# Reshaping a nanobody against a RelE/StbE mRNA interferase

The bacterial mRNA interferase RelE/StbE, in the sequence used here, ends in a tyrosine. Its ring lay at the binding site of the starting nanobody, along with a lysine-bearing loop and a patch of β-strands.

Target sequence: MDMYEVTLSKAAKKSIENLPMVDRKKLNRLIDSLKTTGPMQPSFRNFSKLGKDTYHCHLSYSWVACWRNENGTLTIEVYYVGSREKAPY

Starting nanobody: EVQLVESGGGLVQPGGSLRLSCAASGFSISDYLMGWFRQAPGQEREFVALIAADGRYTDYSDSARGRFTISRDNAKNTVYLQMNSLKPEDTGVYFCAASDGLNGRRPEAYKYWGQGTQVTVSS

This is the structural model for those sequences.
Amino acid sequence: MDMYEVTLSKAAKKSIENLPMVDRKKLNRLIDSLKTTGPMQPSFRNFSKLGKDTYHCHLSYSWVACWRNENGTLTIEVYYVGSREKAPY
Amino acid sequence: EVQLVESGGGLVQPGGSLRLSCAASGFSISDYLMGWFRQAPGQEREFVALIAADGRYTDYSDSARGRFTISRDNAKNTVYLQMNSLKPEDTGVYFCAASDGLNGRRPEAYKYWGQGTQVTVSS
């Protein structure tokens, strides 16, 4: 049962097309977990709360996902999926 | 009202160490990603280090990695930069800054800035 609506930014959707299969599978698990349990995902690799409403984890050594959840809402936006080097944090 | 005040800069010989402090007032750093930048005369501000709001993630420029350590003490509302093995190219004004967690390597992502503290590395 999904408690949260998870959306992806246009940029994140495009970046997923270039994601290695292993990292894409991990991203799908992350998205499912975000939908059911919300923005706090401490079981995912290198999970951290970056700022007030922003979070990230590593899908692998080279690839990261970033998301936001405005306090008091049941919506989460995955706004970055991509290389650790170019991450927006 | 909102202030970031850096301290701990000074003149040091190559190979030496300095510890910079950044005391915040008028807001709590606990919800902010914090960063350190530096600027040499005639240059743009250069990213040095960042630390996530919960302190669990840090990142460094290539030049800082392995020599500098960023840390935070939310109870004291203060961020630190421990700088070891200093080199002449580390000379510059060091700025502390606070961000909402987006694009933290870029100066444009930072909402609040300190006035800076001078670090000079010279023999």

All structures and binding outcomes described here were calculated, not measured. Residues are numbered sequentially along each chain, without an antibody numbering scheme.

At the start, the binder's CDR1 and CDR2 held the target loop from S48 to K52, and binder Y57 rested against target H56 and the terminal Y89. CDR3 reached target T54, Y79 and P88. Each step introduced substitutions into the best design so far, called the reference, and was judged against it.

## Step 1: D31E and Y57W

Predicted affinity increased with D31E and Y57W, and the pair became the reference. In CDR1, E31 kept the aspartate's salt bridge to target K49 and its contacts with K52. In CDR2, W57 still lay against target H56 and Y89 but also reached H58, while binder D54 lost a hydrogen bond to target S48. The broader ring is a plausible source of the gain, although neither substitution was tested alone.

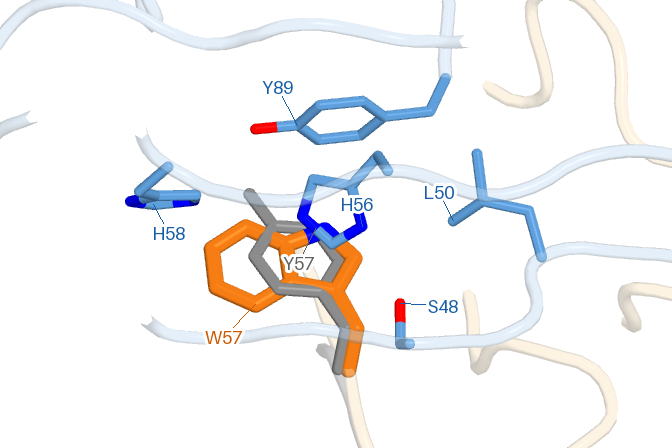
Y57W beside target H56, H58 and Y89, with the old side chain in gray, the new one in orange and target residues in blue. Here and below, any dashes link polar atoms that lie close in one sampled model; the discussion ignores those that don't recur across predictions.

## Step 2: W57Q

The calculation disfavored W57Q, so tryptophan stayed. Glutamine still touched target H56 and Y89 but no longer H58, and the hydrogen bond from binder D54 to target S48 returned. A flexible amide probably covers this cluster of rings less well than a flat indole.

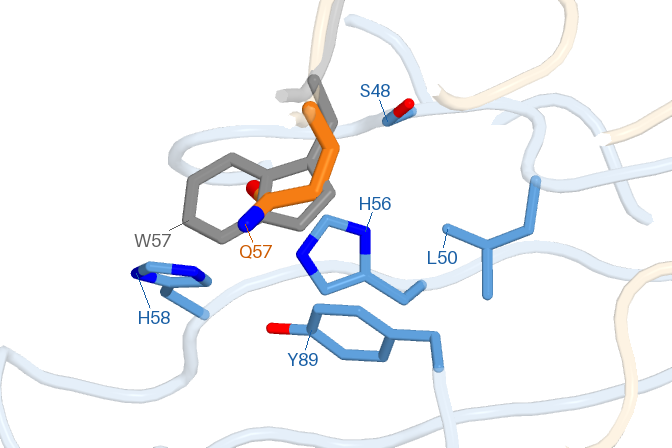
W57Q with target S48, L50, H56, H58 and Y89.

## Step 3: R105T

R105T, in CDR3, was predicted to be severely damaging. The arginine had shared a backbone hydrogen bond with target Y89, whereas the variant could not be placed reliably on the target. Threonine has the same backbone groups, so that contact alone does not explain the loss.

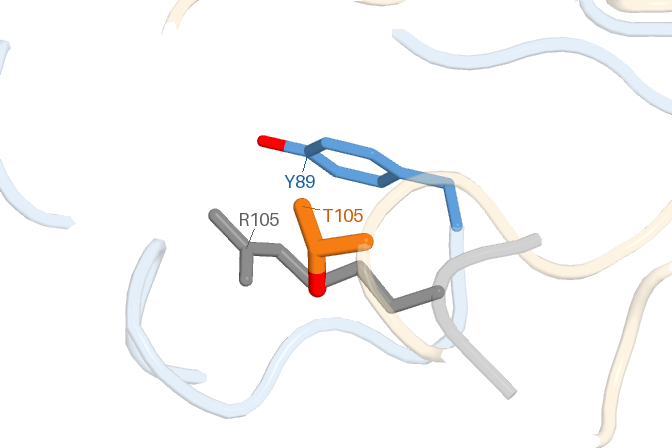
R105T next to target Y89.

## Step 4: W57P and G101Y

Together, W57P and G101Y sharply decreased predicted affinity, leaving no dependable model of the complex. Proline removed the ring that had covered target H56, H58 and Y89. In CDR3, tyrosine added bulk where glycine had only grazed target L50, G51, T54 and Y79. Either change could have been responsible.

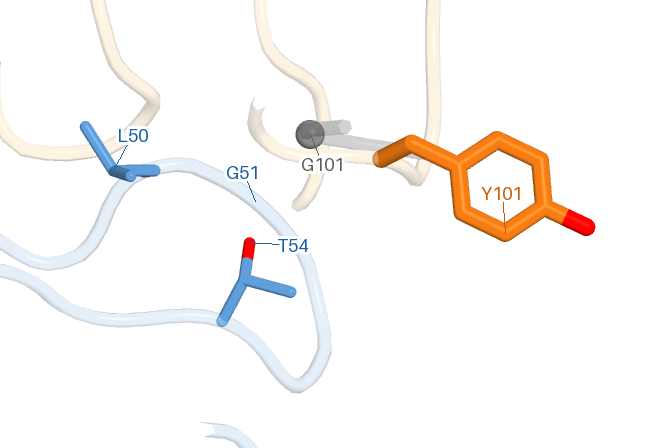
G101Y laid onto the earlier design's pose, near target L50, G51 and T54.

## Step 5: W57N

W57N was strongly disfavored by the calculation, and no convincing binding arrangement emerged. Asparagine is shorter than glutamine and fared worse, which fits the idea that this position needs reach and surface area to span target H56, H58 and Y89.

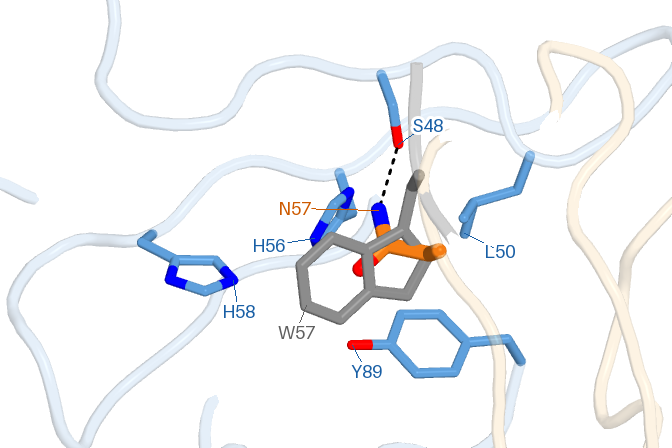
W57N among target S48, L50, H56, H58 and Y89.

## Step 6: A53V and L102W

Predicted affinity fell steeply with A53V and L102W, and the binder's placement became uncertain. A53 in CDR2 had sat against target G51, its backbone hydrogen-bonded to K49 and L50. L102 in CDR3 had leaned on target T54 and Y79. Both replacements were larger, so crowding at either site is a reasonable guess.

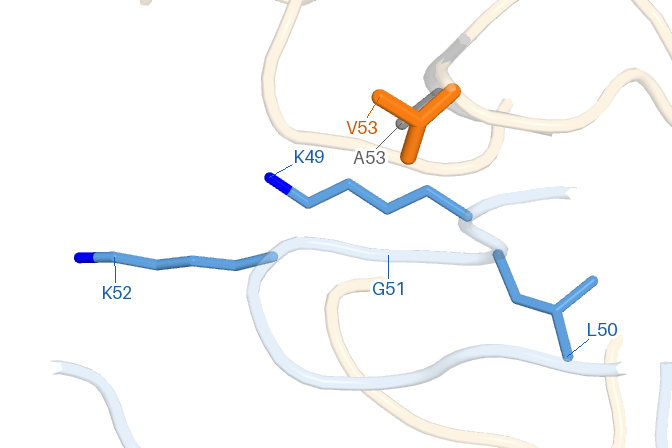
A53V alongside target K49, L50, G51 and K52.

## Step 7: A52Y

The calculation heavily disfavored A52Y in CDR2. The alanine's methyl group had pressed directly against target L50, and with tyrosine there was no trustworthy pose. There may simply be no room for a ring where the two chains approach so closely.

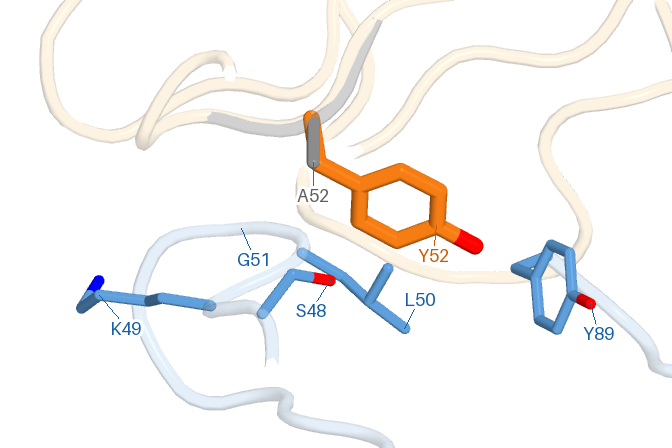
A52Y overlaid on the earlier design's pose, with target S48 to G51 and Y89.

## Step 8: A52F

A52F was predicted to be highly damaging and also gave no reliable complex. Phenylalanine lacks tyrosine's hydroxyl, so the shared result points to the bulk of the ring beside target L50 as the likely problem.

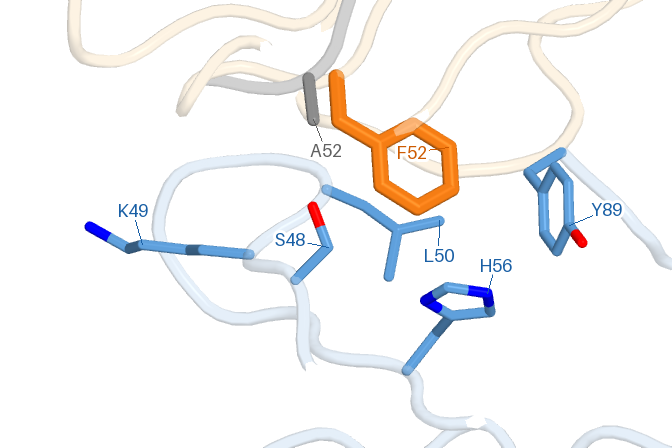
A52F with target S48, K49, L50, H56 and Y89.

## Step 9: G104F

Predicted affinity decreased with G104F in CDR3. Glycine had made backbone hydrogen bonds with target P88 and Y89. Phenylalanine kept the Y89 bond and added packing against target L50 and Y89, but gave up the bond to P88.

Elsewhere, binder W57 traded target H58 for L50, and binder D54 regained its bond to target S48. The new ring seems to have bought its contacts by disturbing more useful ones. The step 1 design remained the reference.

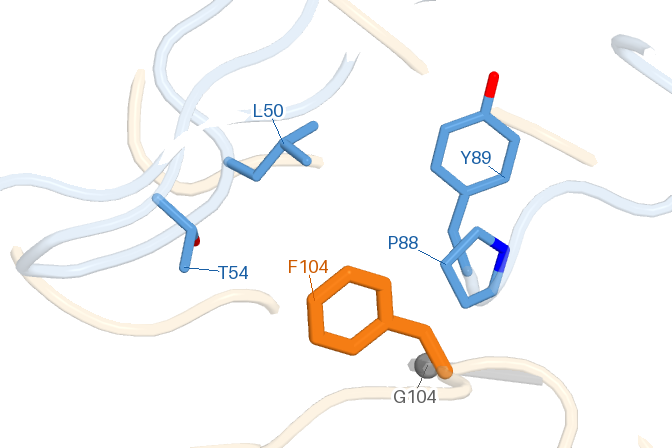
G104F near target L50, T54, P88 and Y89.

## Step 10: E31S and D54N

The combination of E31S and D54N was strongly disfavored, and the calculation found no credible pose. E31 had formed a salt bridge with target K49, while D54 had nestled against S48 and K49 and hydrogen-bonded to the K49 backbone. Both substitutions removed negative charge beside a lysine-bearing loop, a plausible cause, though their effects cannot be separated.

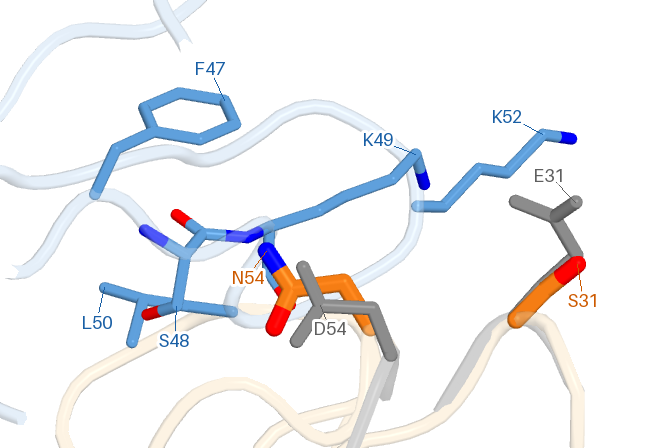
D54N and E31S laid onto the earlier design's pose, with target F47, S48, K49, L50 and K52.

## Step 11: R56S and W57Y

R56S with W57Y brought a large decrease in predicted affinity and no well-defined complex. Binder R56 had only brushed target P42, F47 and S48, and tyrosine at 57 had previously fallen short of target H58. Since the starting design formed a modelled interface with that tyrosine, R56 may matter more than its light contacts suggest, but it was never changed alone.

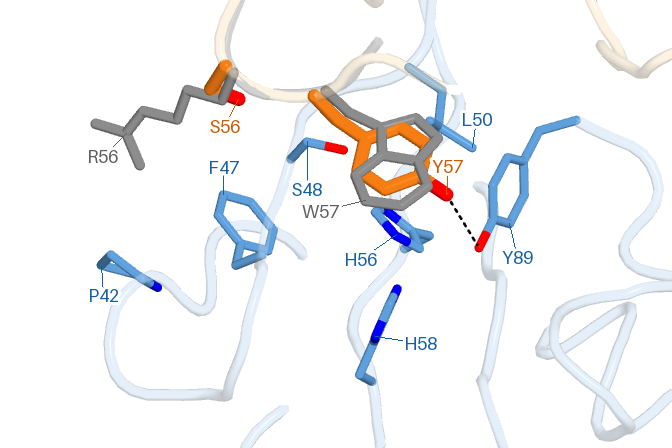
W57Y and R56S with target residues including P42, F47, H56, H58 and Y89.

## Step 12: D54H

D54H was predicted to be very damaging, with no secure placement on the target. Histidine put a bulkier, mostly neutral ring where aspartate had fitted against target S48 and K49. Lost charge would be consistent with step 10, although size could also have contributed.

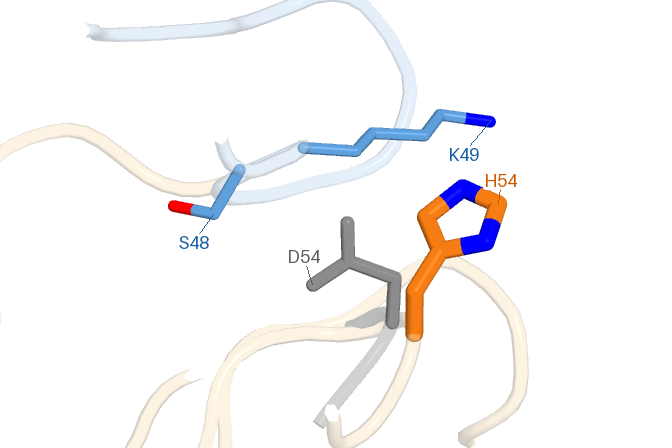
D54H beside target S48 and K49.

## Step 13: L102V

The calculation favored L102V, which joined the reference. The shorter valine stayed against target Y79 and let go of T54. Meanwhile, binder L33 and the binder's own L50 gained contact with target Y89, and binder W57 reached target N46. Trimming this side chain may have let the rest of the nanobody settle closer.

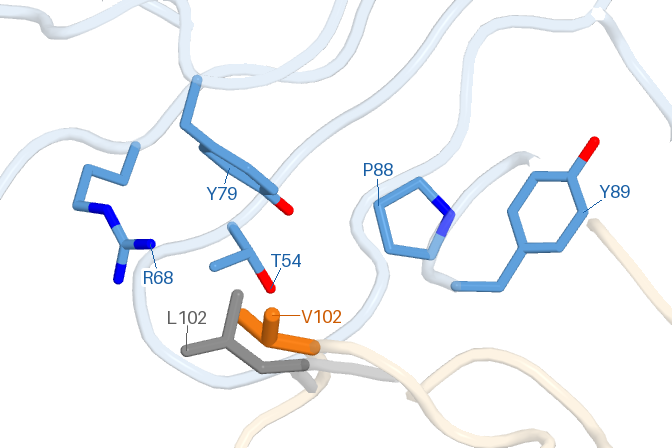
L102V with target T54, R68, Y79, P88 and Y89.

## Step 14: A109G

A109G increased predicted affinity and was carried forward. Neither residue at this CDR3 position touched the target consistently, so the effect was presumably indirect, perhaps through glycine's greater backbone freedom.

Backbone hydrogen bonds appeared between binder L33 and target L50, and between binder R105 and target Y89. Binder L33 and L50 lost their packing against target Y89, as did binder N103 against target P88.

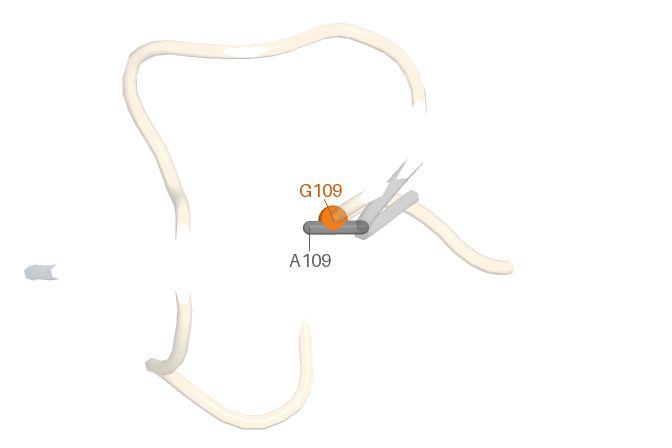
A109G, with no target residue close enough to be drawn.

## Step 15: L33F and G101P

Predicted affinity dropped greatly with L33F and G101P, and the bound arrangement was left unresolved. L33 in CDR1 had held target L50 through both packing and a backbone hydrogen bond. G101 had skimmed a surface that included target L50, T54 and Y79. Phenylalanine might crowd the target loop, proline might distort CDR3, or both.

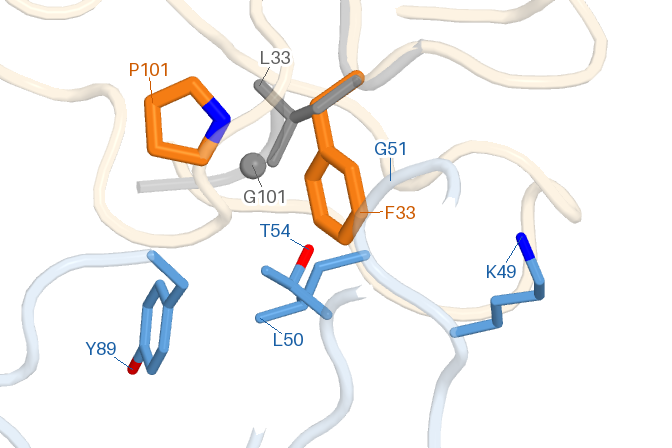
G101P and L33F superimposed on the earlier design's pose, with target K49, L50, G51, T54 and Y89.

## Step 16: D59T

D59T, in CDR2, was predicted to be advantageous and became part of the reference. Both side chains touched target Y89, but neutral threonine, with its methyl group, may be a better neighbor for an aromatic residue at the chain's acidic end.

Packing returned between binder L50 and target Y89, and between binder N103 and target P88. The backbone bond to P88 passed from binder N103 to G104, which released target Y89, and binder R105 lost a hydrogen bond to the target E85 backbone.

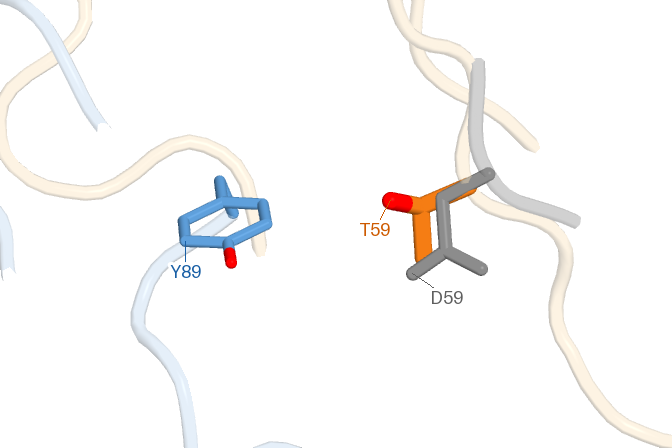
D59T next to target Y89.

## Step 17: D100N

D100N, in CDR3, was strongly disfavored by the calculation, even though its backbone hydrogen bond to target T54 survived. Binder L50 and T59 came away from target Y89, and binder V102 from target Y79. New hydrogen bonds, from binder N103 to target P88 and from binder R105 to the backbone of target E85 and A87, did not compensate. The aspartate's charge may help hold CDR3 in a shape that supports the packing.

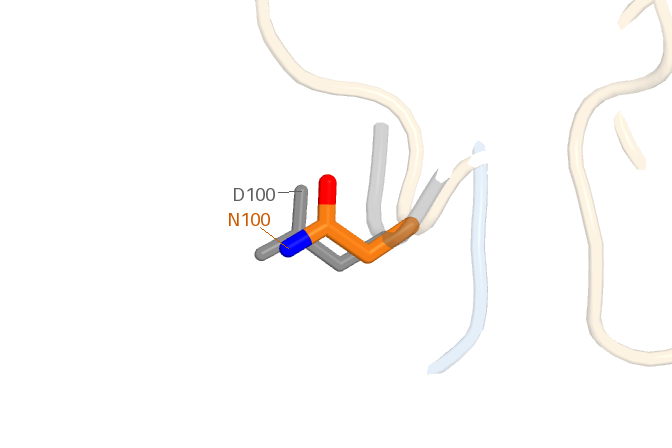
D100N, shown with no target residue near enough to draw.

## Step 18: A52Y

Repeated on the updated reference, A52Y was again predicted to be severely damaging. Alanine had still been resting against target L50, and tyrosine once more left no reliable pose. The intervening substitutions had apparently opened no extra room.

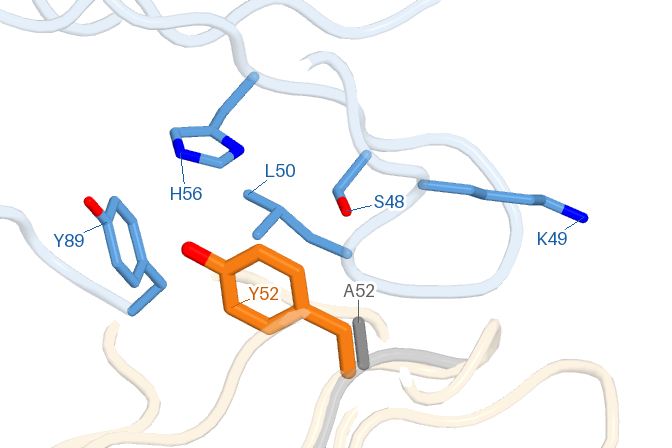
A52Y with target S48, K49, L50, H56 and Y89.

## The resulting design

The best design was the step 16 reference, carrying D31E, Y57W, D59T, L102V and A109G. The calculation favored it over the starting nanobody by a large margin, and its interface was predicted with confidence.

Final nanobody: EVQLVESGGGLVQPGGSLRLSCAASGFSISEYLMGWFRQAPGQEREFVALIAADGRWTTYSDSARGRFTISRDNAKNTVYLQMNSLKPEDTGVYFCAASDGVNGRRPEGYKYWGQGTQVTVSS

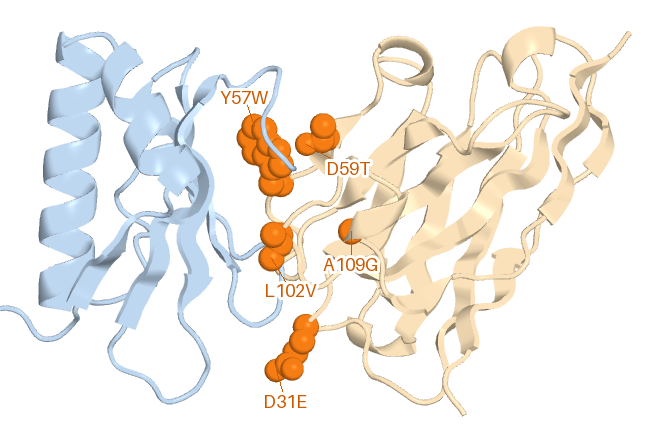
The whole final complex, with the target in pale blue, the binder in pale orange and side chains that differ from the start as orange spheres.

## What this target wants from a binder

Along the target's S48 to K52 loop, the predictions favored a close backbone fit, made by binder E31, L33, A53 and D54. They favored a small side chain at binder position 52, facing target L50, and designs that kept acids at 31 and 54, although the E31 salt bridge was absent from the final model.

Around target Y89, they favored a broad aromatic at binder position 57, where tryptophan also covered target N46, H56 and H58. Binder L50, a neutral T59 and the long side chain of R105 completed that packing. In CDR3, the preferred residues were a compact valine at 102 against target Y79, aspartate at 100, glycine at 104 for backbone contact with target P88, and glycine at 109 away from the interface.

The calculations argued against rings at binder positions 52, 54 and 104, amides at 57 and 100, and threonine at 105. Larger residues at 33, 53, 101 and 102 were also disfavored, though only tested in pairs. Apart from position 57, this site appeared to offer little room for added bulk.